# Design review: a minibinder against a DUF86 domain-containing protein

The binder covered a mostly helical surface of its target, a DUF86 domain-containing protein from Burkholderiaceae. Proline, glycine, methionine, valine and isoleucine gave this surface a nonpolar middle, bordered by glutamates and aspartates. The 78-residue minibinder lay across it with its first helix.

Target sequence: MKGKEQRLPDYLGHMVEAIDRIGAYVGPMDKAGFVANMLVVDAVIRNIEVIGEASNKVRKHHRAFADEHPEVPWQGCYEMRSVVAHDYFKVDLDIVWETIKNDLPGMRRDVQALLDRLAREQGAAAPSSQGTGD

Starting binder: SLTNAQNFRLTFFKLAASILVNKGKLTEDEVLEIMRGKFRAFMDKNAGTMSDADKAEARSKFSDIEDDIREGYRKKRQ

This is the structural model for those sequences.
Amino acid sequence: MKGKEQRLPDYLGHMVEAIDRIGAYVGPMDKAGFVANMLVVDAVIRNIEVIGEASNKVRKHHRAFADEHPEVPWQGCYEMRSVVAHDYFKVDLDIVWETIKNDLPGMRRDVQALLDRLAREQGAAAPSSQGTGD
Amino acid sequence: SLTNAQNFRLTFFKLAASILVNKGKLTEDEVLEIMRGKFRAFMDKNAGTMSDADKAEARSKFSDIEDDIREGYRKKRQ
């Protein structure tokens, strides 16, 4: 389980889970409600860090996979994590809100599709007629 | 339309620009030049997969980032 190859689905799962937590924490808030609620803001920023850490693990330990799937912004996620980690009190929360509403839903979809594909490929690696006839 | 990765990169530019403005270590013109360099590199890397409409969208979003930088320096003078 601790080998690099067994961690790829874990990293993708961590990204999806963090995006889902952000959605749950924000709930039905509008932007004004979000920027005024420091507890939710802190929880969201923490999960942006989780996304960035997971994406960096994919870039570093599964480089070929990351290169094959540029639809996921692996480097961009880590760069955002670095910005929020180093300059937390200077982060523009309007931009964080824009990330939540405009960028994360599409990224969730793309990462989930990769997870689903990996699950099918691991199932297909078992002995089967697909392995002999395809 | 722009891919999710392209949109995320432009959102990162907005955040990076905001941080540079708020730190107060650079002038407005210096921040604009840094961000224009980053945008040029983004366009150089991505233009081969972008329609004319996609390019126009990216340029419009970057123009909004430049406006945000200018507004950030204006607010600091209040």
């Amino acid at each position: 389980m601790k080998g690099k190859e067994q961690r790829l689905p874990d990293y993708l799962g961590h990204m999806v889970e963090a995006i889902d937590r952000i959605g749950a924490y924000v709930g039905p808030m509008d932007k004004a409600g979000f920027v005024a609620n420091m507890l939710v803001v802190d929880a969201v920023i923490r999960n942006i860090e989780v996304i960035g850490e997971a994406s960096n693990k994919v870039r570093k330990h599964h480089r070929a996979f990351a290169d094959e799937h540029p639809e996921v912004p692996w480097q961009g996620c880590y760069e955002m994590r670095s910005v929020v980690a180093h300059d937390y009190f200077k982060v523009d929360l309007d931009i964080v809100w824009e990330t939540i509403k405009n960028d994360l839903p599409g990224m969730r979809r793309d990462v989930q599709a990769l997870l689903d594909r990996l699950a099918r490929e691991q199932g297909a690696a078992a002995p089967s007629s697909q392995g002999t006839g395809d | 339309s722009l891919t999710n990765a392209q949109n995320f990169r432009l959102t990162f530019f907005k955040l990076a620009a905001s941080i540079l403005v708020n730190k107060g270590k650079l002038t407005e013109d210096e921040v604009l030049e840094i961000m224009r360099g980053k945008f040029r590199a983004f366009m150089d890397k991505n233009a081969g997969t972008m329609s004319d409409a996609d390019k126009a969208e990216a340029r419009s979003k970057f123009s909004d980032i430049e406006d945000d930088i200018r507004e950030g320096y204006r607010k600091k003078r209040q």

Every structure and binding effect described here was computed, not measured.

In the starting design, the binder's Phe8 sat among the target's Pro73, Gly76, Cys77 and Met80, while binder residues Phe12, Leu15 and Ile19 continued the nonpolar stripe over the target's Val83. Alongside them, the binder's Arg9, Lys14 and Lys23 formed salt bridges with the target's Glu79, Glu98 and Asp87, respectively. Each candidate was made from, and compared with, the best design so far, called the parent.

## Arg9Met

The first candidate put methionine in place of the binder's Arg9, which had paired with the target's Glu79. In the model, Arg9Met rendered the binder far stickier toward the target, and this candidate became the parent.

Met9 rested on the target's Gly76, and binder Phe8 gained contact with target Met107, although binder Asn4 lost its hydrogen bond to the backbone of target Gly106. Glycine leaves a helix surface open, and covering it with a flexible nonpolar side chain was probably worth more than the salt bridge.

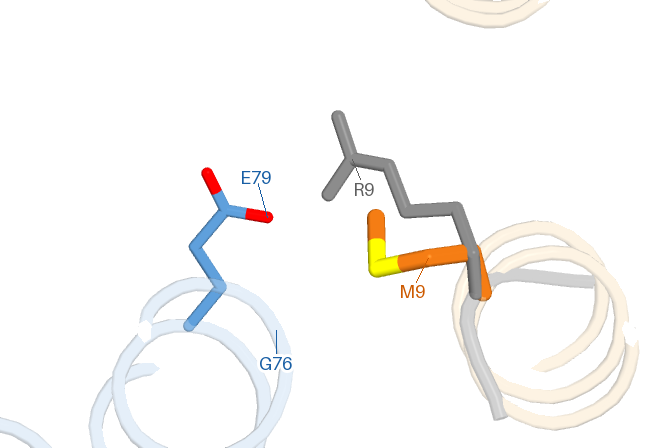
Arg9Met near target Gly76 and Glu79, with the old side chain in gray, the new one in orange and the target's residues in blue. Throughout, dashed lines are the polar contacts of just the one model drawn; the text counts only contacts that most of the models share.

## Lys23Trp

Tryptophan replaced the binder's Lys23, which had lain against the target's Asp87 and paired with its charge. The predicted change in binding was a large decrease.

Trp23 touched the target's Phe89 instead. Nearby, binder Ile19 came away from target Lys90 and Val91, and binder Asn22 lost its hydrogen bond to the Lys90 backbone. Accommodating the bulky ring seems to have unsettled this end of the helix.

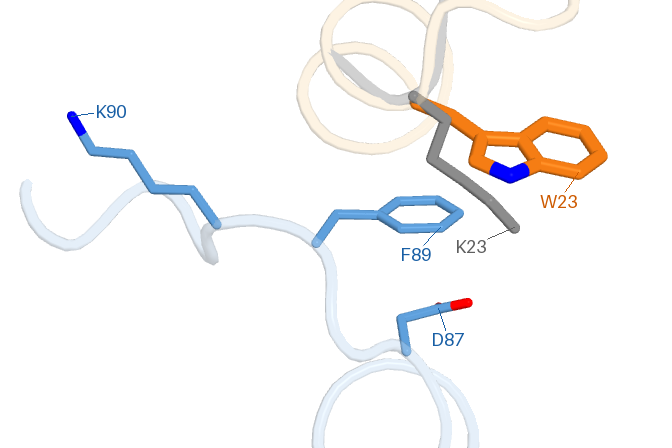
Lys23Trp with the target's Asp87, Phe89 and Lys90.

## Phe8Ala

This substitution removed the ring of binder Phe8, which the target had surrounded with Pro73, Gly76, Cys77, Met80, Asp103 and Met107. Bearing Phe8Ala, the binder was predicted to bind much less strongly.

The candidate could not be placed reliably on the target, so its contacts were unknown. A methyl group fills little of the space left by a phenyl ring, and the helix had probably lost an anchor.

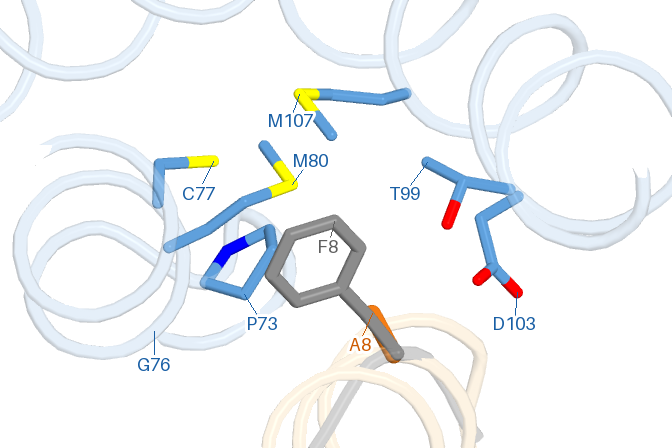
Phe8Ala among target residues including Pro73, Gly76, Cys77, Met80 and Met107.

## Lys14Ala

The binder's Lys14, which had lain along the target's Ile95 and formed a salt bridge with Glu98, was shortened to alanine. The computed effect on binding was strongly negative.

Ala14 only grazed Ile95, and binder Phe12 lost contact with target Val83. Lysine offers both a hydrocarbon stem and a charged tip, and losing the two together likely explained the cost.

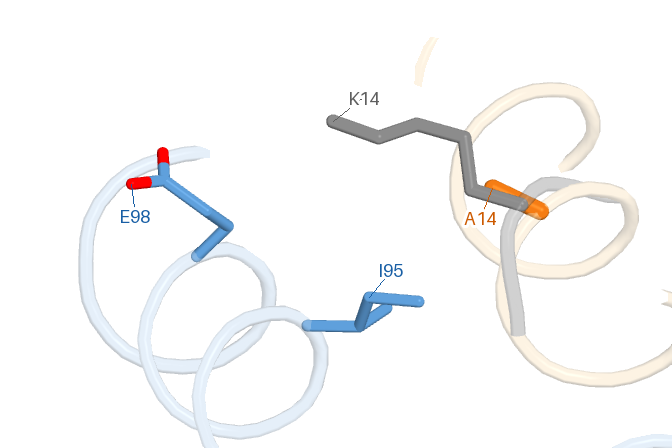
Lys14Ala beside the target's Ile95 and Glu98.

## Ala5Thr and Thr11Lys

Threonine replaced binder Ala5, which had sat against the target's Glu71 and Pro73. Lysine replaced binder Thr11, which had touched the target's Glu98 and Thr99 and hydrogen-bonded to Asp103. Predicted affinity stood far below that of the parent.

No dependable bound arrangement emerged. The branched threonine may have crowded Pro73, or lysine may have been too long for its site despite the nearby acids, but the two effects could not be separated.

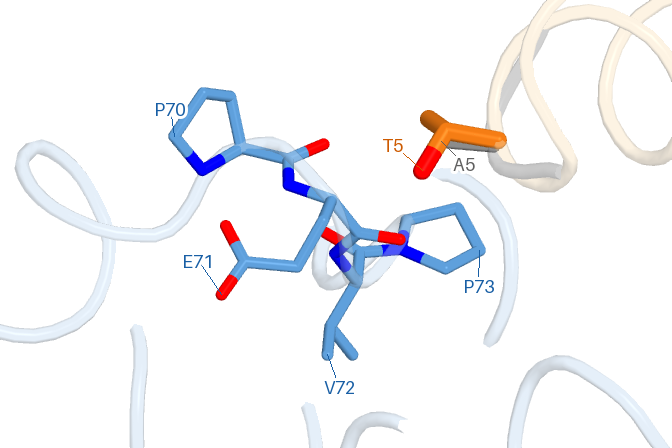
Ala5Thr, with the variant laid onto the parent's pose, near target Pro70, Glu71, Val72 and Pro73.

## Lys23Gly

Glycine replaced the binder's Lys23, removing the side chain that had paired with target Asp87. The substitution was about neutral with respect to predicted affinity, and the parent was kept.

Gly23 made no lasting contact with the target. The salt bridge therefore appeared dispensable, which suggested that the earlier tryptophan had done its harm through bulk rather than loss of charge.

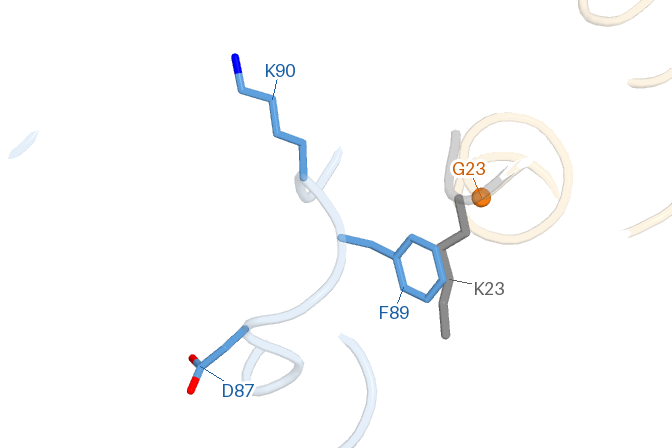
Lys23Gly with the target's Asp87, Phe89 and Lys90.

## Thr11His and Asn22Tyr

This candidate exchanged binder Thr11 for histidine and binder Asn22 for tyrosine. The old residues had hydrogen-bonded to the target's Asp103 and Lys90 backbone, respectively. Together, the substitutions left the modelled binder far less sticky toward the target.

Its position on the target was uncertain. Both rings can form hydrogen bonds, but they need more room and hold their polar atoms farther out, so either could have spoiled a close fit.

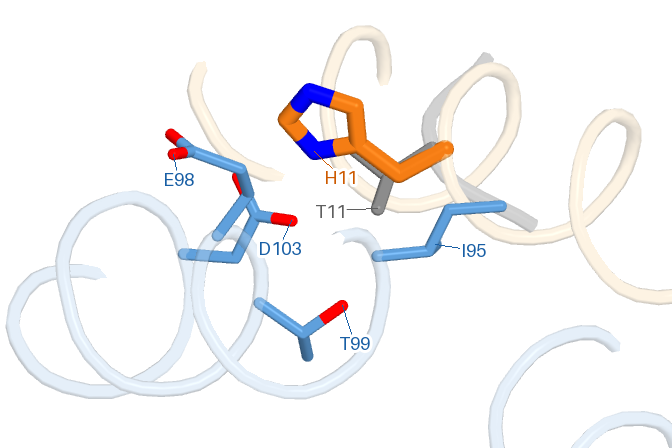
Thr11His near the target's Ile95, Glu98, Thr99 and Asp103.

## Met9Arg and Phe12Ile

Binder Met9, which had covered target Gly76, reverted to arginine, while isoleucine replaced binder Phe12, which had spanned the target's Glu79, Met80 and Val83. The result was a large decrease in predicted binding.

Arg9 recovered its salt bridge with Glu79, and Ile12 reached only Met80. Binder Phe8 traded target Met107 for Thr99, and packing against the target's Lys90 and Asp87 diminished. Undoing the earlier gain at position 9 might have explained the whole drop, so isoleucine's share remained unclear.

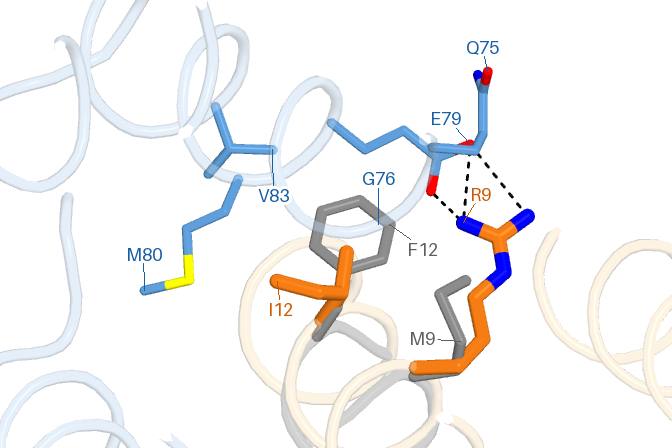
Phe12Ile and Met9Arg with the target's Gln75, Gly76, Glu79, Met80 and Val83.

## Asn4Arg

Near the start of the binder's helix, Asn4 had rested on the target's Gly106 and was changed to arginine. With this substitution, the binder was expected to hold the target much less strongly.

Arg4 kept the Gly106 contact and formed a salt bridge with target Asp110, but it also approached the positive charge of target Arg109. Binder Met9 left target Gly76, and binder Asn22 lost its hydrogen bond. Repulsion and a shift of the helix may have outweighed the new charge pair.

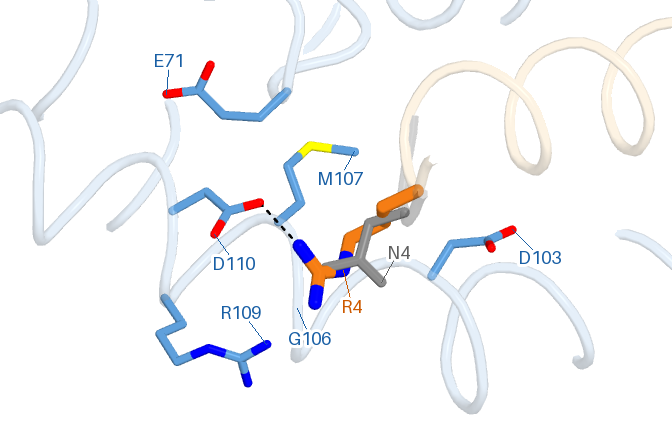
Asn4Arg near target residues including Gly106, Arg109 and Asp110.

## Phe8Tyr

Tyrosine added a hydroxyl to the ring of binder Phe8, in the target pocket that included Pro73, Cys77, Met80 and Met107. The predicted effect on binding was sharply negative.

Tyr8 touched the same residues, but farther along, binder Ile19 and Asn22 lost contacts with the target loop around Lys90. A hydroxyl is costly to bury without a good hydrogen-bond partner and may have displaced the helix, although the local contacts did not themselves explain the loss.

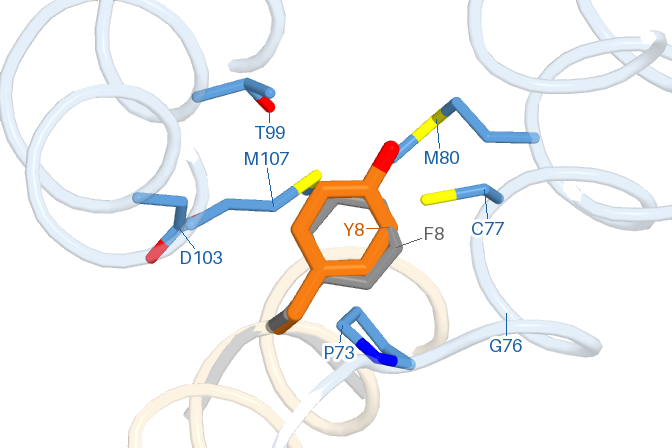
Phe8Tyr among target residues including Pro73, Cys77, Met80, Asp103 and Met107.

## Ala5Leu

Leucine replaced the binder's Ala5, whose methyl group had met the target's Glu71 and Pro73. Computed affinity fell far below the parent's.

The candidate found no convincing placement. Because this substitution came alone, it pointed directly to position 5, where the helix probably passed too close to the target to admit a larger side chain.

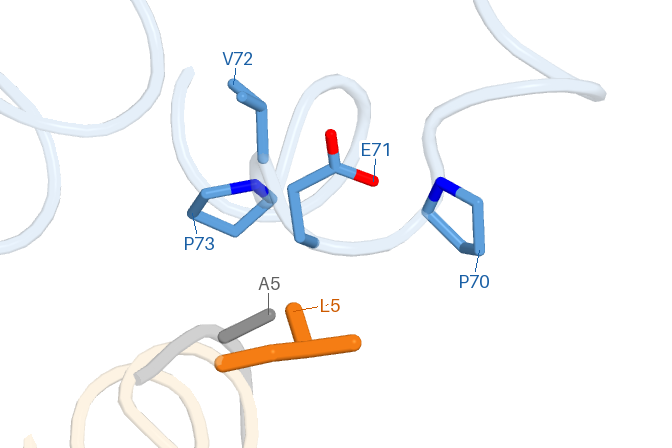
Ala5Leu beside the target's Pro70, Glu71, Val72 and Pro73.

## Thr11Asn and Lys14Tyr

Binder Thr11, the hydrogen-bond partner of target Asp103, became asparagine, and binder Lys14, which had met target Ile95 and Glu98, became tyrosine. The pair greatly reduced predicted affinity.

The modelled complex was too uncertain for its contacts to be read. Tyrosine could not supply lysine's salt bridge, a plausible cause given Lys14Ala, but asparagine may also have fitted poorly.

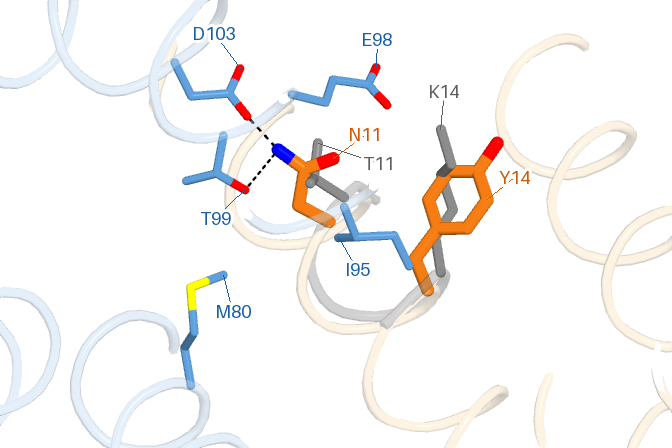
Thr11Asn and Lys14Tyr with the target's Met80, Ile95, Glu98, Thr99 and Asp103.

## Ala16Met

Methionine replaced the binder's Ala16, which had made no consistent contact with the target. By prediction, Ala16Met made the binder stickier, and it joined Arg9Met in the new parent.

Met16 had no regular partner on the target either. Binder Asn4 regained its hydrogen bond to the backbone of target Gly106, but that lay several helical turns away, and the contacts offered no clear explanation for the gain.

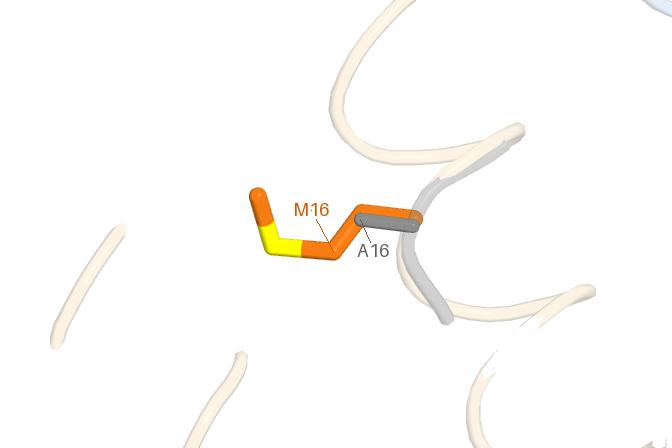
Ala16Met, with no target residue near enough to be drawn.

## Ala5Phe and Lys14His

Phenylalanine replaced binder Ala5, next to the target's Glu71 and Pro73, and histidine replaced binder Lys14, which had touched target Ile95 and paired with Glu98. The computed change in binding was a steep decrease.

No trustworthy pose was obtained. Both substitutions resembled earlier losses: phenylalanine put bulk where leucine had fared badly, and histidine, shorter than lysine and mostly uncharged, was unlikely to preserve the salt bridge. Either might have been enough.

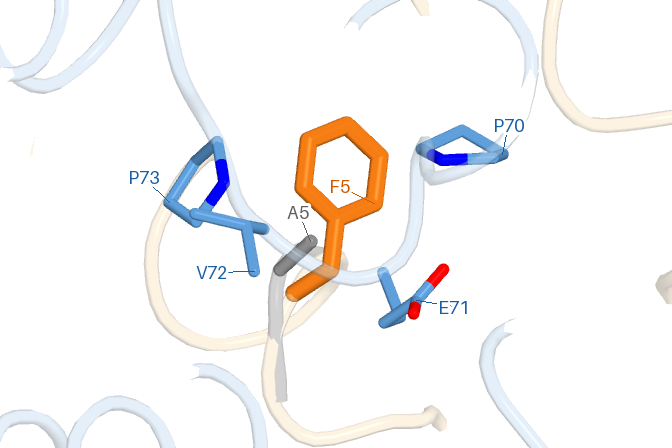
Ala5Phe beside the target's Pro70, Glu71, Val72 and Pro73.

## Phe12Leu and Ile19Tyr

Leucine replaced binder Phe12, which had covered the target's Glu79, Met80 and Val83. Tyrosine replaced binder Ile19, which had touched the target's Val83, Asp87 and Val91. Bearing both, the binder was predicted to bind more strongly, and it became the parent.

Leu12 settled on the target's Gly76, Glu79 and Met80, while Tyr19 lay against Val83 and Lys90. Binder Met16 now reached target Glu79, and binder Lys23 gave up its salt bridge. A smaller side chain in the middle and a larger one toward the end may have seated the helix better, but neither substitution was tested alone.

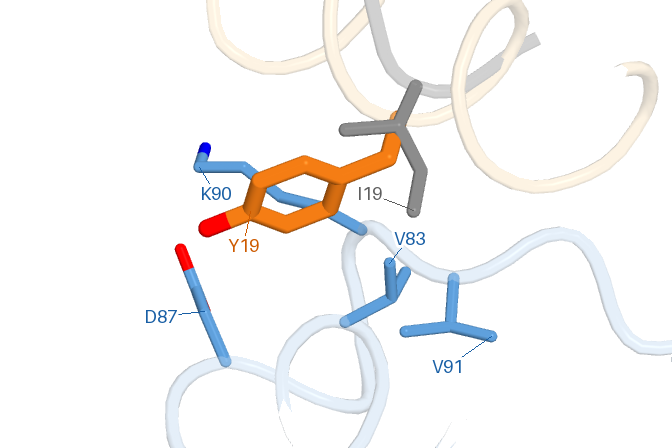
Ile19Tyr with the target's Val83, Asp87, Lys90 and Val91.

## Phe8Leu

Binder Phe8, still enclosed by the target's Pro73, Gly76, Cys77, Met80, Asp103 and Met107, was changed to leucine. The modelled effect on binding was heavily negative.

Leu8 retained only Pro73 and Asp103. Nonpolar character alone was apparently insufficient, and the pocket seemed to need the reach and flat shape of a phenyl ring.

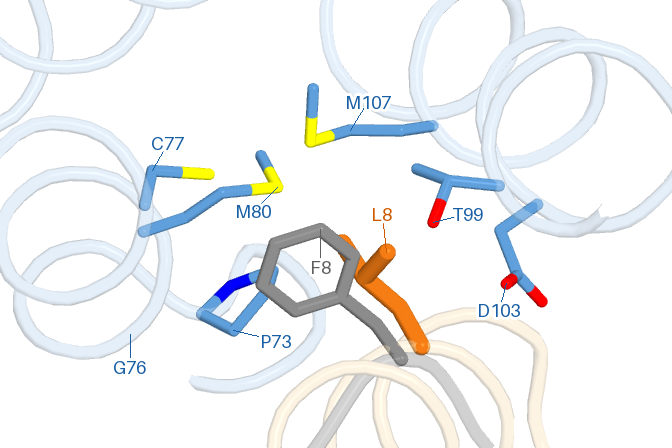
Phe8Leu among target residues including Pro73, Gly76, Cys77, Met80 and Asp103.

## Lys14Arg

Arginine replaced the binder's Lys14, which had rested on target Ile95 and paired with Glu98. Predicted affinity stood about level with that of the parent, and lysine was retained.

Arg14 reproduced both interactions. Set beside the alanine result, this suggested that the position needed a long, positively charged side chain and accepted either kind.

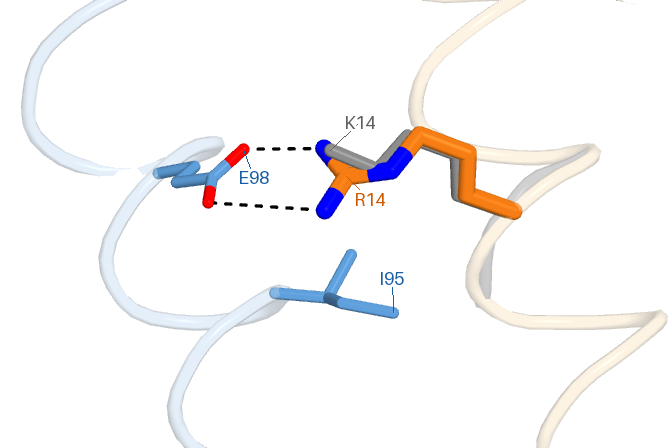
Lys14Arg beside the target's Ile95 and Glu98.

## Asn7Gln and Glu33Ser

Binder Asn7, which had only brushed the target's Asp103, became glutamine. Glu33, on the binder's second helix and without a stable target contact, became serine. The substitutions were roughly neutral for computed affinity and were not carried forward.

Gln7 remained at the fringe of Asp103, and Ser33 did not engage the target. Both positions probably contributed too little to the interface for these changes to matter.

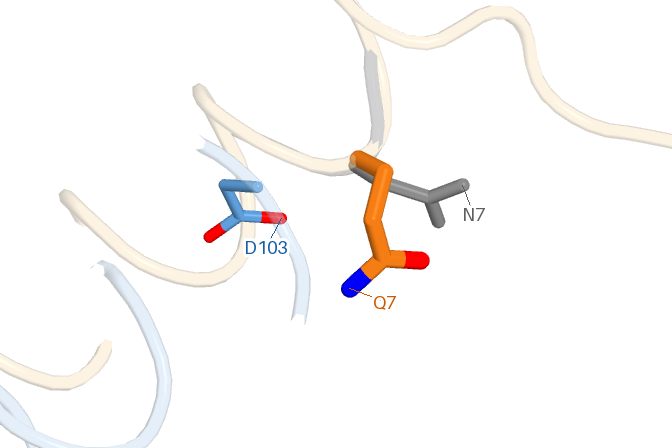
Asn7Gln near the target's Asp103.

## The design with Arg9Met, Phe12Leu, Ala16Met and Ile19Tyr

The best design of the series carried these four substitutions. It was predicted to bind far better than the start, and its interface was modelled with confidence.

Final binder: SLTNAQNFMLTLFKLMASYLVNKGKLTEDEVLEIMRGKFRAFMDKNAGTMSDADKAEARSKFSDIEDDIREGYRKKRQ

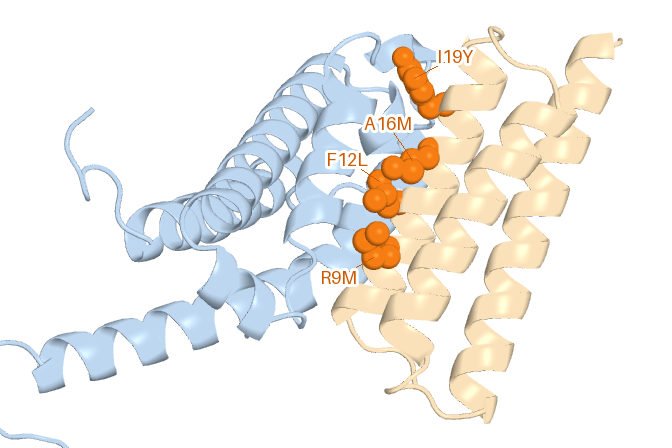
The whole final complex, with the target in pale blue, the binder in pale orange and the side chains that differ from the start as orange spheres.

## What the predictions favored on this target

The predictions favored a helix anchored by phenylalanine at binder position 8, where alanine, leucine and tyrosine all fared much worse. Methionine was strongly preferred to arginine at position 9, over the target's Gly76. Binder Leu12 and Tyr19 were favored as a pair, and Met16 helped for reasons that remained unclear. Binder Leu15 completed the nonpolar stripe against the target's Met80, Val83 and Ile95, but was never varied.

Along the acidic border, the favored charge was lysine or arginine at binder position 14, facing target Glu98. The binder's compact polar residues Thr11 and Asn22 supplied hydrogen bonds to target Asp103 and the Lys90 backbone. Keeping them looked prudent, although they were changed only in combinations.

The predictions argued against enlarging binder Ala5, placing a bulky ring at position 23, or putting arginine at position 4 near the target's Arg109. Overall, they favored close nonpolar fit along the helix over pairing every acidic residue on the target with a positive charge.